# Designing a nanobody against a nascent polypeptide-associated complex protein

How does a binder grip a surface where nonpolar side chains lie among charged ones? Burying the former is favorable, but stripping water from the latter has a cost. We face this problem at a site of strands, loops and helix on the nascent polypeptide-associated complex protein from Haloarculaceae.

Our target: MPTVEKTEGGRVTVRGIGEFGLGDQVEVSKDDAAYLCDERADFERVDDAAEEDGASDEANPPFDPSASTVDEIEAALEETNHHPVALQALLDAEKDGKNRDTAVEAIEAALSEED

Our starting nanobody: QVQLQESGGGLVQAGGSLRLSCAASGSISSYYNSGWYRQAPGKQRELVAAIDSGGGTNYANSVKGRFTISRDNAANTVYLQMNSLKPEDTAVYYCNVSEYDPPGYDVMYWGQGTQVTVSS

A model of the two together, with the target as the first chain:
């Protein structure tokens, strides 16, 4: 079950889920987390990336590749050992963004090194 | 995304009066329901008065005839006029606002509370 945190605003009661003050963390159903985090602005998911993949923020790319040059992407891939899930997320983000052939090739090469 | 600010609390002698205000800000439906709750030390939070979007009111038996809830929709403000106060009315008073948030949740927002102390 996902864990969510109330990150903004005052105390709120959501009937069927619970009562939350600022900073409270609660395990909720996947559907309730979607409502609280995606429909509302005052909750965020916690522990999604850190618990599931063994490295922080691995469900999202480790950085936004569209803000980086290809050389910067290559340097980041060499500097830090990234979990394969993070590399796939980075690849997907590049393809959805600038979709540069050289950046895609660099990320794919990093993925194949995880043999 | 709704914020509530209570005001009007304080120290008053028994038999006196106070008027609490609850100003709502942020993104709130014009059809919200509201109420005042109170919590004394060591006790559970209890409903004092409620007012629905159509102006219908409801009161706890302990405050009927002494307290009046009202609303000013233009100001998004709910009031609690408290008359003939007793020491037993001493508590932190919380306002609340509730609304239905499609796709299907009833949501209640709470203020931080204002202290009312009635001395004998």

Structures and outcomes alike are computed rather than measured, with each effect judged by comparing predicted interfaces. Numbering is sequential along each chain, with no antibody scheme. Each round alters the best design so far, the template.

## Threonine in place of Met108

We begin in the binder's third variable loop, CDR3, with no reliable pose to show what Met108 touches. Predicted binding is greatly improved, and we keep the change. Thr108 forms a backbone-to-backbone hydrogen bond with target Thr13. Threonine favors extended chains, which plausibly helps the loop pair with this strand.

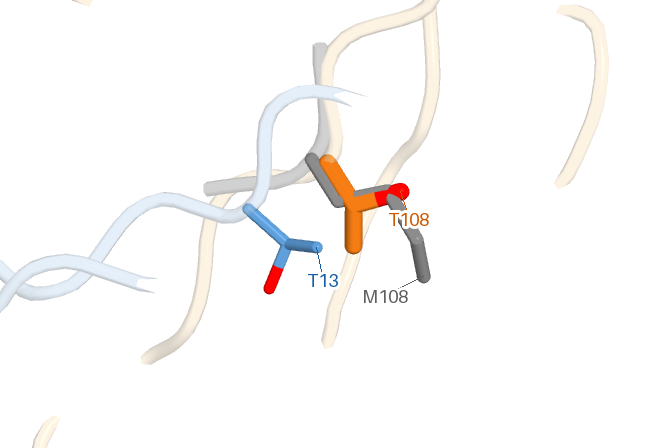
Threonine (orange) in place of Met108 (gray), beside target Thr13 (blue). Dashes in these pictures mark polar contacts in a single prediction; the text counts only contacts that most of the models share.

## Asparagine, lysine, serine and serine in place of Asp101, Pro102, Tyr105 and Tyr109

Asp101 bonds to target Tyr35 and Arg40, while Pro102 grazes that tyrosine. Tyr105 covers target Val14, Ile17 and Tyr35 and hydrogen-bonds to target Asp32; Tyr109 rests on target Val12.

The variant is far less likely to bind, by the model, and has no convincing pose. Losing two aromatic rings may contribute.

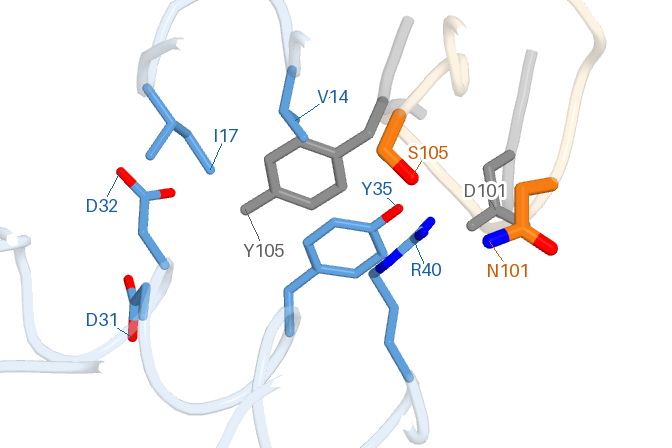
Ser105 and Asn101 overlaid on the template's pose, near target Val14, Tyr35 and Arg40.

## Tryptophan in place of Tyr109

Tyr109 lies against target Val12. This single change sharply reduces predicted binding. No reliable pose remains, so we can only infer that the spot suits tyrosine's shape or hydroxyl.

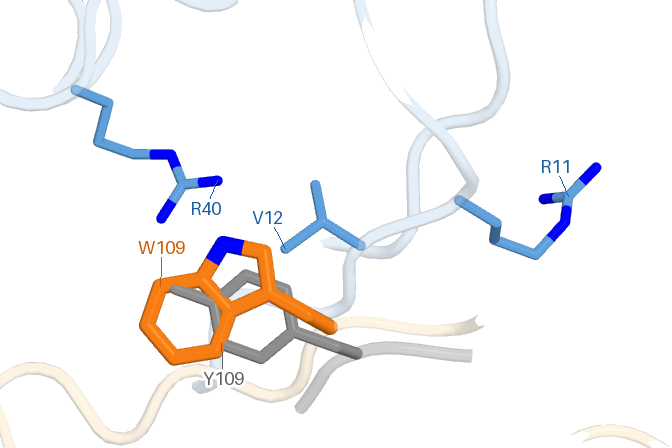
Tryptophan in place of Tyr109, near target Arg11, Val12 and Arg40.

## Isoleucine and histidine in place of Ser30 and Pro103

Ser30, in CDR1, has no lasting target contact; Pro103 leans on target Tyr35. Together the changes are predicted to destabilize the complex. His103 touches target Tyr35 and Glu39, Ile30 finds no partner, and Asp101 loses its salt bridge to target Arg40. This round cannot separate the two changes.

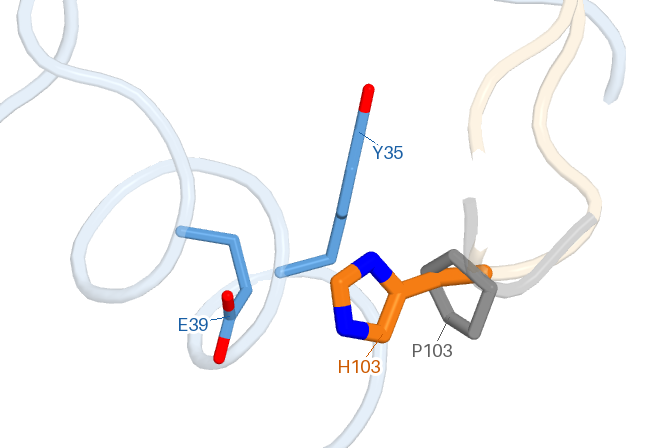
Histidine in place of Pro103, beside target Tyr35 and Glu39.

## Isoleucine and histidine in place of Gly56 and Pro103

Gly56, in CDR2, has no lasting target contact; Pro103 again starts against target Tyr35. Predicted binding is improved, and both changes enter the template.

His103 touches target Tyr35 and Glu39, now hydrogen-bonding to the glutamate. That may help offset two lost links, from Asp101 to target Arg40 and from Tyr105 to target Asp32. Ile56 makes no steady contact but could contribute indirectly.

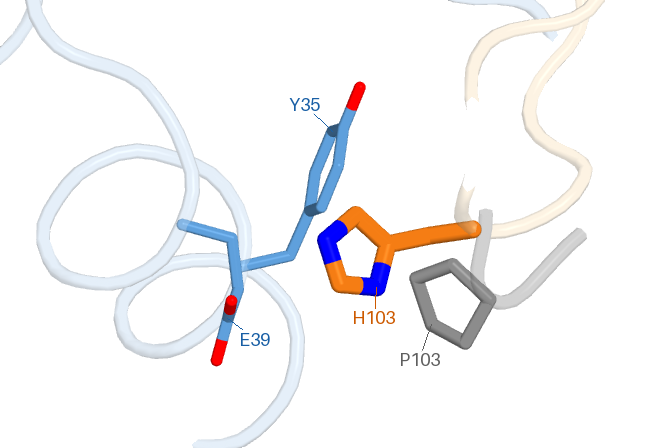
Histidine in place of Pro103, with target Tyr35 and Glu39.

## Glutamate and phenylalanine in place of Asp101 and His103

Both original residues touch target Tyr35, and His103 hydrogen-bonds to target Glu39. By the model, binding becomes much less likely. Glu101 regains the bridge to target Arg40, and hydrogen bonds appear elsewhere. Phe103, however, leaves target Tyr35 and cannot hydrogen-bond to the glutamate, which may outweigh those gains.

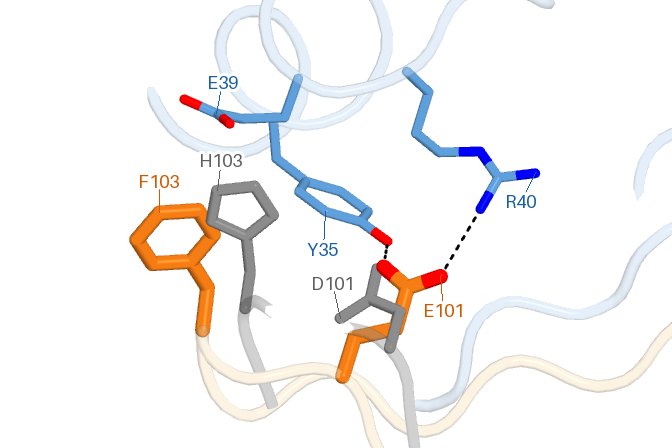
The new Glu101 and Phe103, with target Tyr35, Glu39 and Arg40.

## Isoleucine in place of Ser30

Ser30 has no regular partner on the target. Predicted binding is greatly reduced. Ile30 has none either, and binder Gln1 gains contact with target Asp42, so contacts do not explain the loss. It does suggest that Ile30 hurt the fourth round.

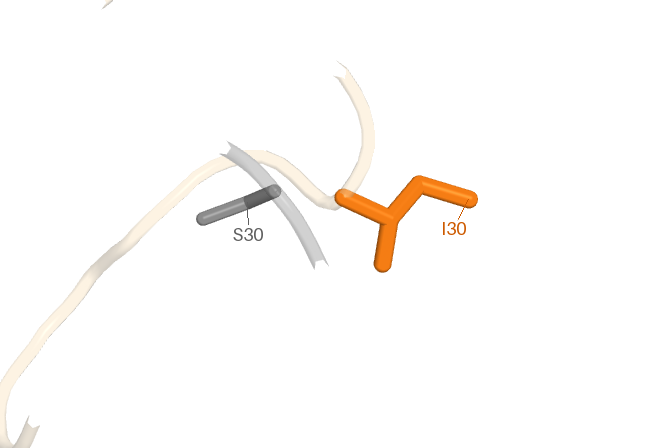
Isoleucine in place of Ser30, with no target residue nearby.

## Valine and asparagine in place of Tyr105 and Asp106

Tyr105 spans target Val14, Ile17 and Tyr35; Asp106 holds target Arg15 through backbone and charge. The pair is predicted to destabilize the complex severely. Val105 reaches only the tyrosine, while Asn106 keeps the backbone bond without the salt bridge. Either loss could be responsible.

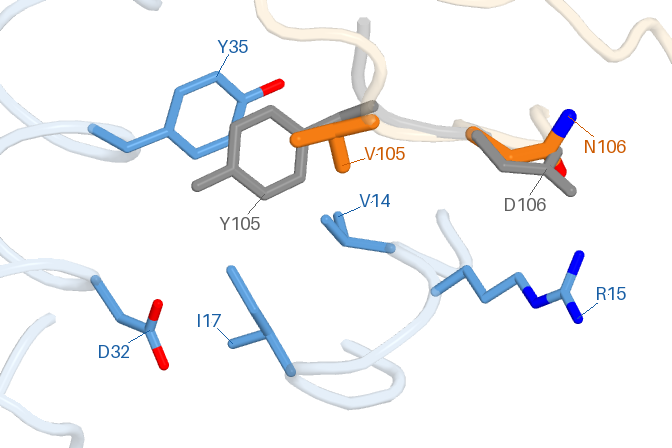
The new Val105 and Asn106, near target Val14, Arg15, Ile17 and Tyr35.

## Arginine and proline in place of Tyr105 and Val107

Both original residues contact target Val14. Predicted binding falls steeply. Arg105 retains the tyrosine's packing partners and bonds to target Asp32 and Arg15. But Pro107 leaves the valine, and Asp101 and His103 lose target Tyr35, suggesting a distorted loop.

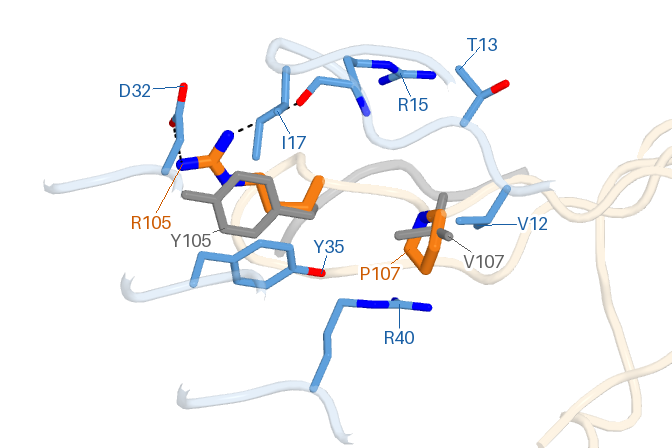
The new Arg105 and Pro107, near target Thr13, Arg15, Asp32 and Tyr35.

## Arginine, glutamate, phenylalanine and glutamate in place of His103, Asp106, Val107 and Thr108

His103 meets the target's helix, while the others follow its strand from Arg15 to Thr13. The model makes binding far less likely and offers no dependable pose. Larger side chains may spoil the strand pairing.

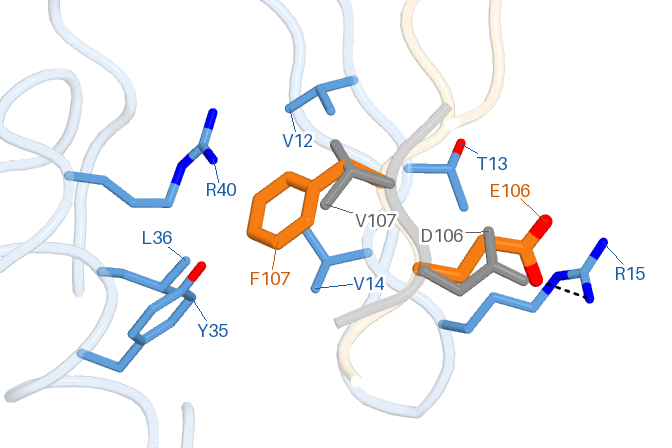
The new Phe107 and Glu106, near target Thr13, Val14 and Arg15.

## Glutamate and asparagine in place of Asp101 and Tyr109

Asp101 hydrogen-bonds to target Tyr35, and Tyr109 covers target Val12. Predicted binding is strongly reduced. Glu101 keeps that bond and adds a salt bridge to target Arg40, but Asn109 only brushes target Arg11 and Val12. Lost packing may be the cost, though glutamate could also be unfavorable.

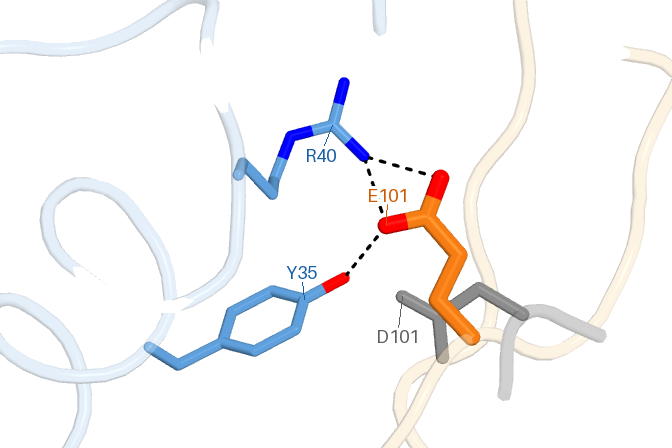
Glutamate in place of Asp101, beside target Tyr35 and Arg40.

## Phenylalanine and tryptophan in place of Tyr32 and Tyr109

Binder Tyr32, in CDR1, lacks steady target contact; Tyr109 touches target Val12. A large destabilization is predicted, with no trustworthy pose. Tryptophan is the likely cause, since it behaves similarly alone.

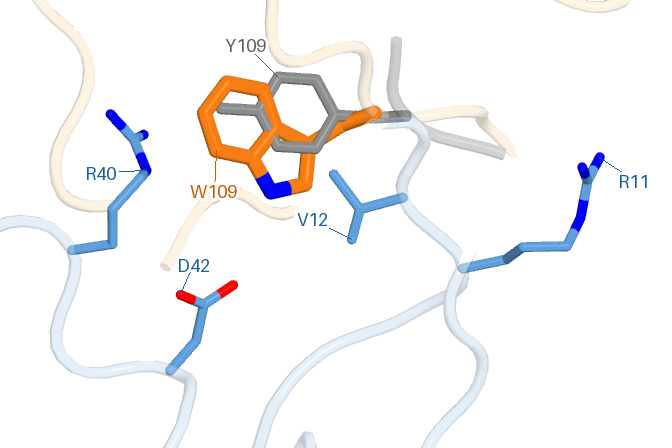
Tryptophan in place of Tyr109, near target Val12, Arg40 and Asp42.

## Tyrosine, lysine, asparagine and methionine in place of Asp101, His103, Val107 and Thr108

The first two positions meet the target's helix, the others its Val14 and Thr13. Predicted binding is greatly reduced, and the pose becomes uncertain. Restoring Met108 undoes the first round's change and probably contributes.

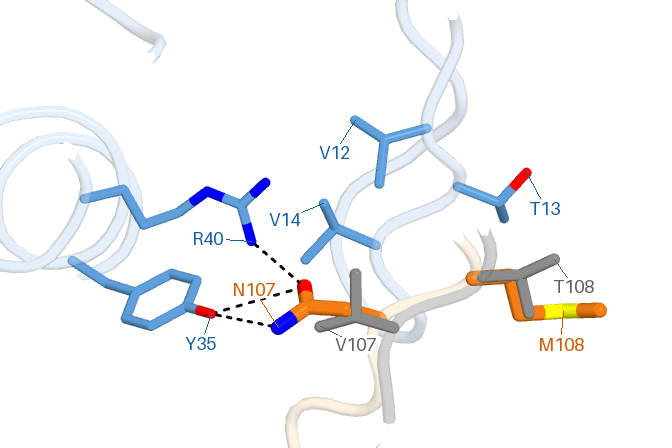
The new Asn107 and Met108, near target Val12, Thr13 and Val14.

## Phenylalanine, serine, serine and threonine in place of Tyr105, Asp106, Thr108 and Tyr109

The original residues line the target from Val12 to Ile17. This variant is much less likely to bind, by the model, which cannot place it reliably. Removing a charge and trimming side chains may weaken several contacts together.

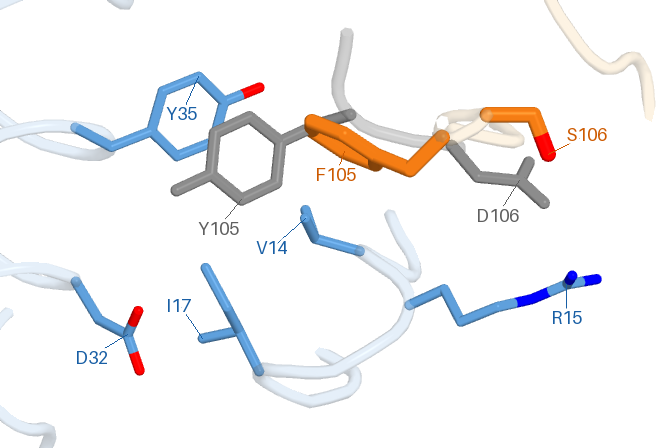
Phe105 and Ser106 overlaid on the template's pose, near target Val14, Arg15 and Tyr35.

## Asparagine and isoleucine in place of Tyr105 and Val107

Both original residues touch target Val14, and Tyr105 also reaches target Ile17 and Tyr35. The changes are predicted to destabilize the complex greatly. Ile107 preserves its contact, but Asn105 retains only target Tyr35, which His103 loses. This points tentatively to the missing ring.

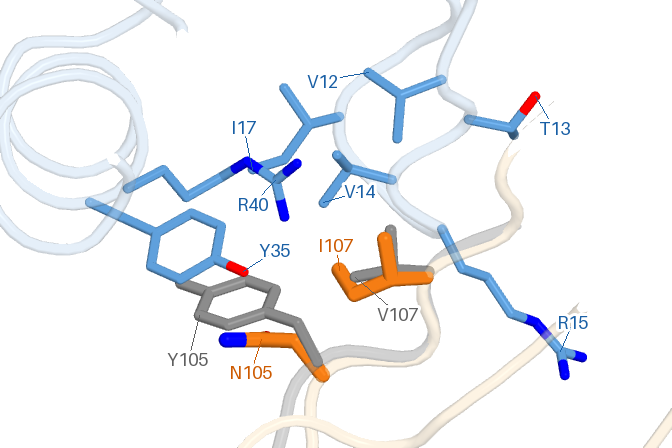
The new Ile107 and Asn105, near target Val14, Ile17 and Tyr35.

## Asparagine and tyrosine in place of Asp106 and Val107

Asp106 pairs with target Arg15; Val107 sits against target Val14. Predicted binding drops sharply, leaving no credible pose. Lost charge and crowding are both plausible reasons.

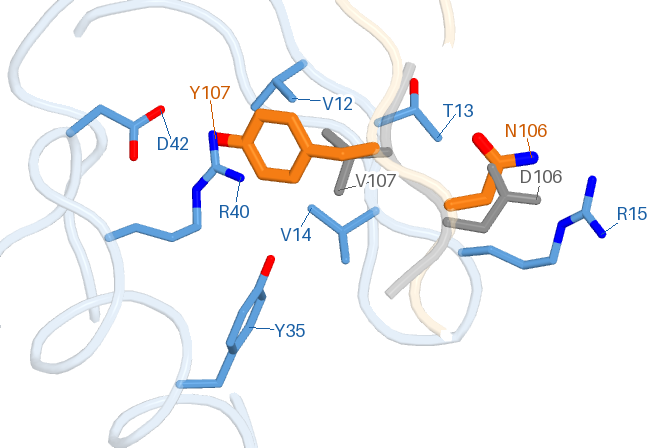
Tyr107 and Asn106 overlaid on the template's pose, near target Val14 and Arg15.

## Leucine, leucine, glutamate and alanine in place of Ile28, Ser34, Asn58 and Ser98

These binder positions, spread across all three CDRs, have no lasting target contacts. Predicted binding is improved, and we keep all four changes. The new residues make no steady contact either, but binder Gln1 gains hydrogen bonds to target Lys6 and the backbone of target Gly10. The effect may be indirect, through loop positioning, and no single change can take credit.

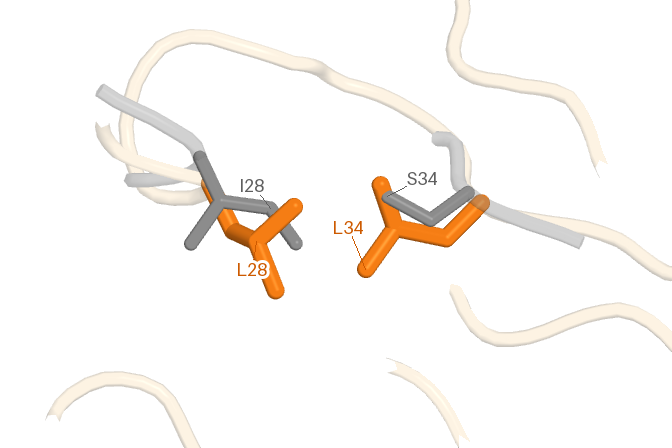
The new Leu28 and Leu34, with no target residue nearby.

## What this target wants

Our best design combines Thr108, Ile56 and His103 with Leu28, Leu34, Glu58 and Ala98: QVQLQESGGGLVQAGGSLRLSCAASGSLSSYYNLGWYRQAPGKQRELVAAIDSGGITEYANSVKGRFTISRDNAANTVYLQMNSLKPEDTAVYYCNVAEYDPHGYDVTYWGQGTQVTVSS

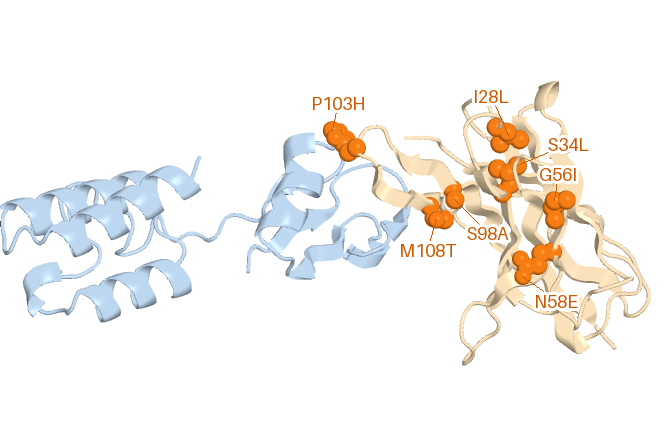
The final complex, with target pale blue, binder pale orange and changed side chains as orange spheres.

Predicted binding is greatly improved over the start, although the modelled interface is only moderately confident.

The predictions favor a CDR3 that pairs backbones with the target: Asp106 with target Arg15, Thr108 with target Thr13, and the adjoining framework Trp110 with target Arg11. Along this stretch of the binder, they favor a short acid at 106, a compact nonpolar residue at 107, threonine at 108, and tyrosines at 105 and 109 to cover nonpolar patches. Against the helix, they prefer Asp101 and His103. The framework adds Gln1's hydrogen bonds and a salt bridge from Arg45 to target Glu19.

Single changes argue against Met108, Trp109 and Ile30 in the binder. Combined changes suggest, less firmly, avoiding small residues at 105 or 109, a neutral 106, and proline or aromatics at 107. Overall, the predictions favor preserving the loop's fit over adding salt bridges at its expense.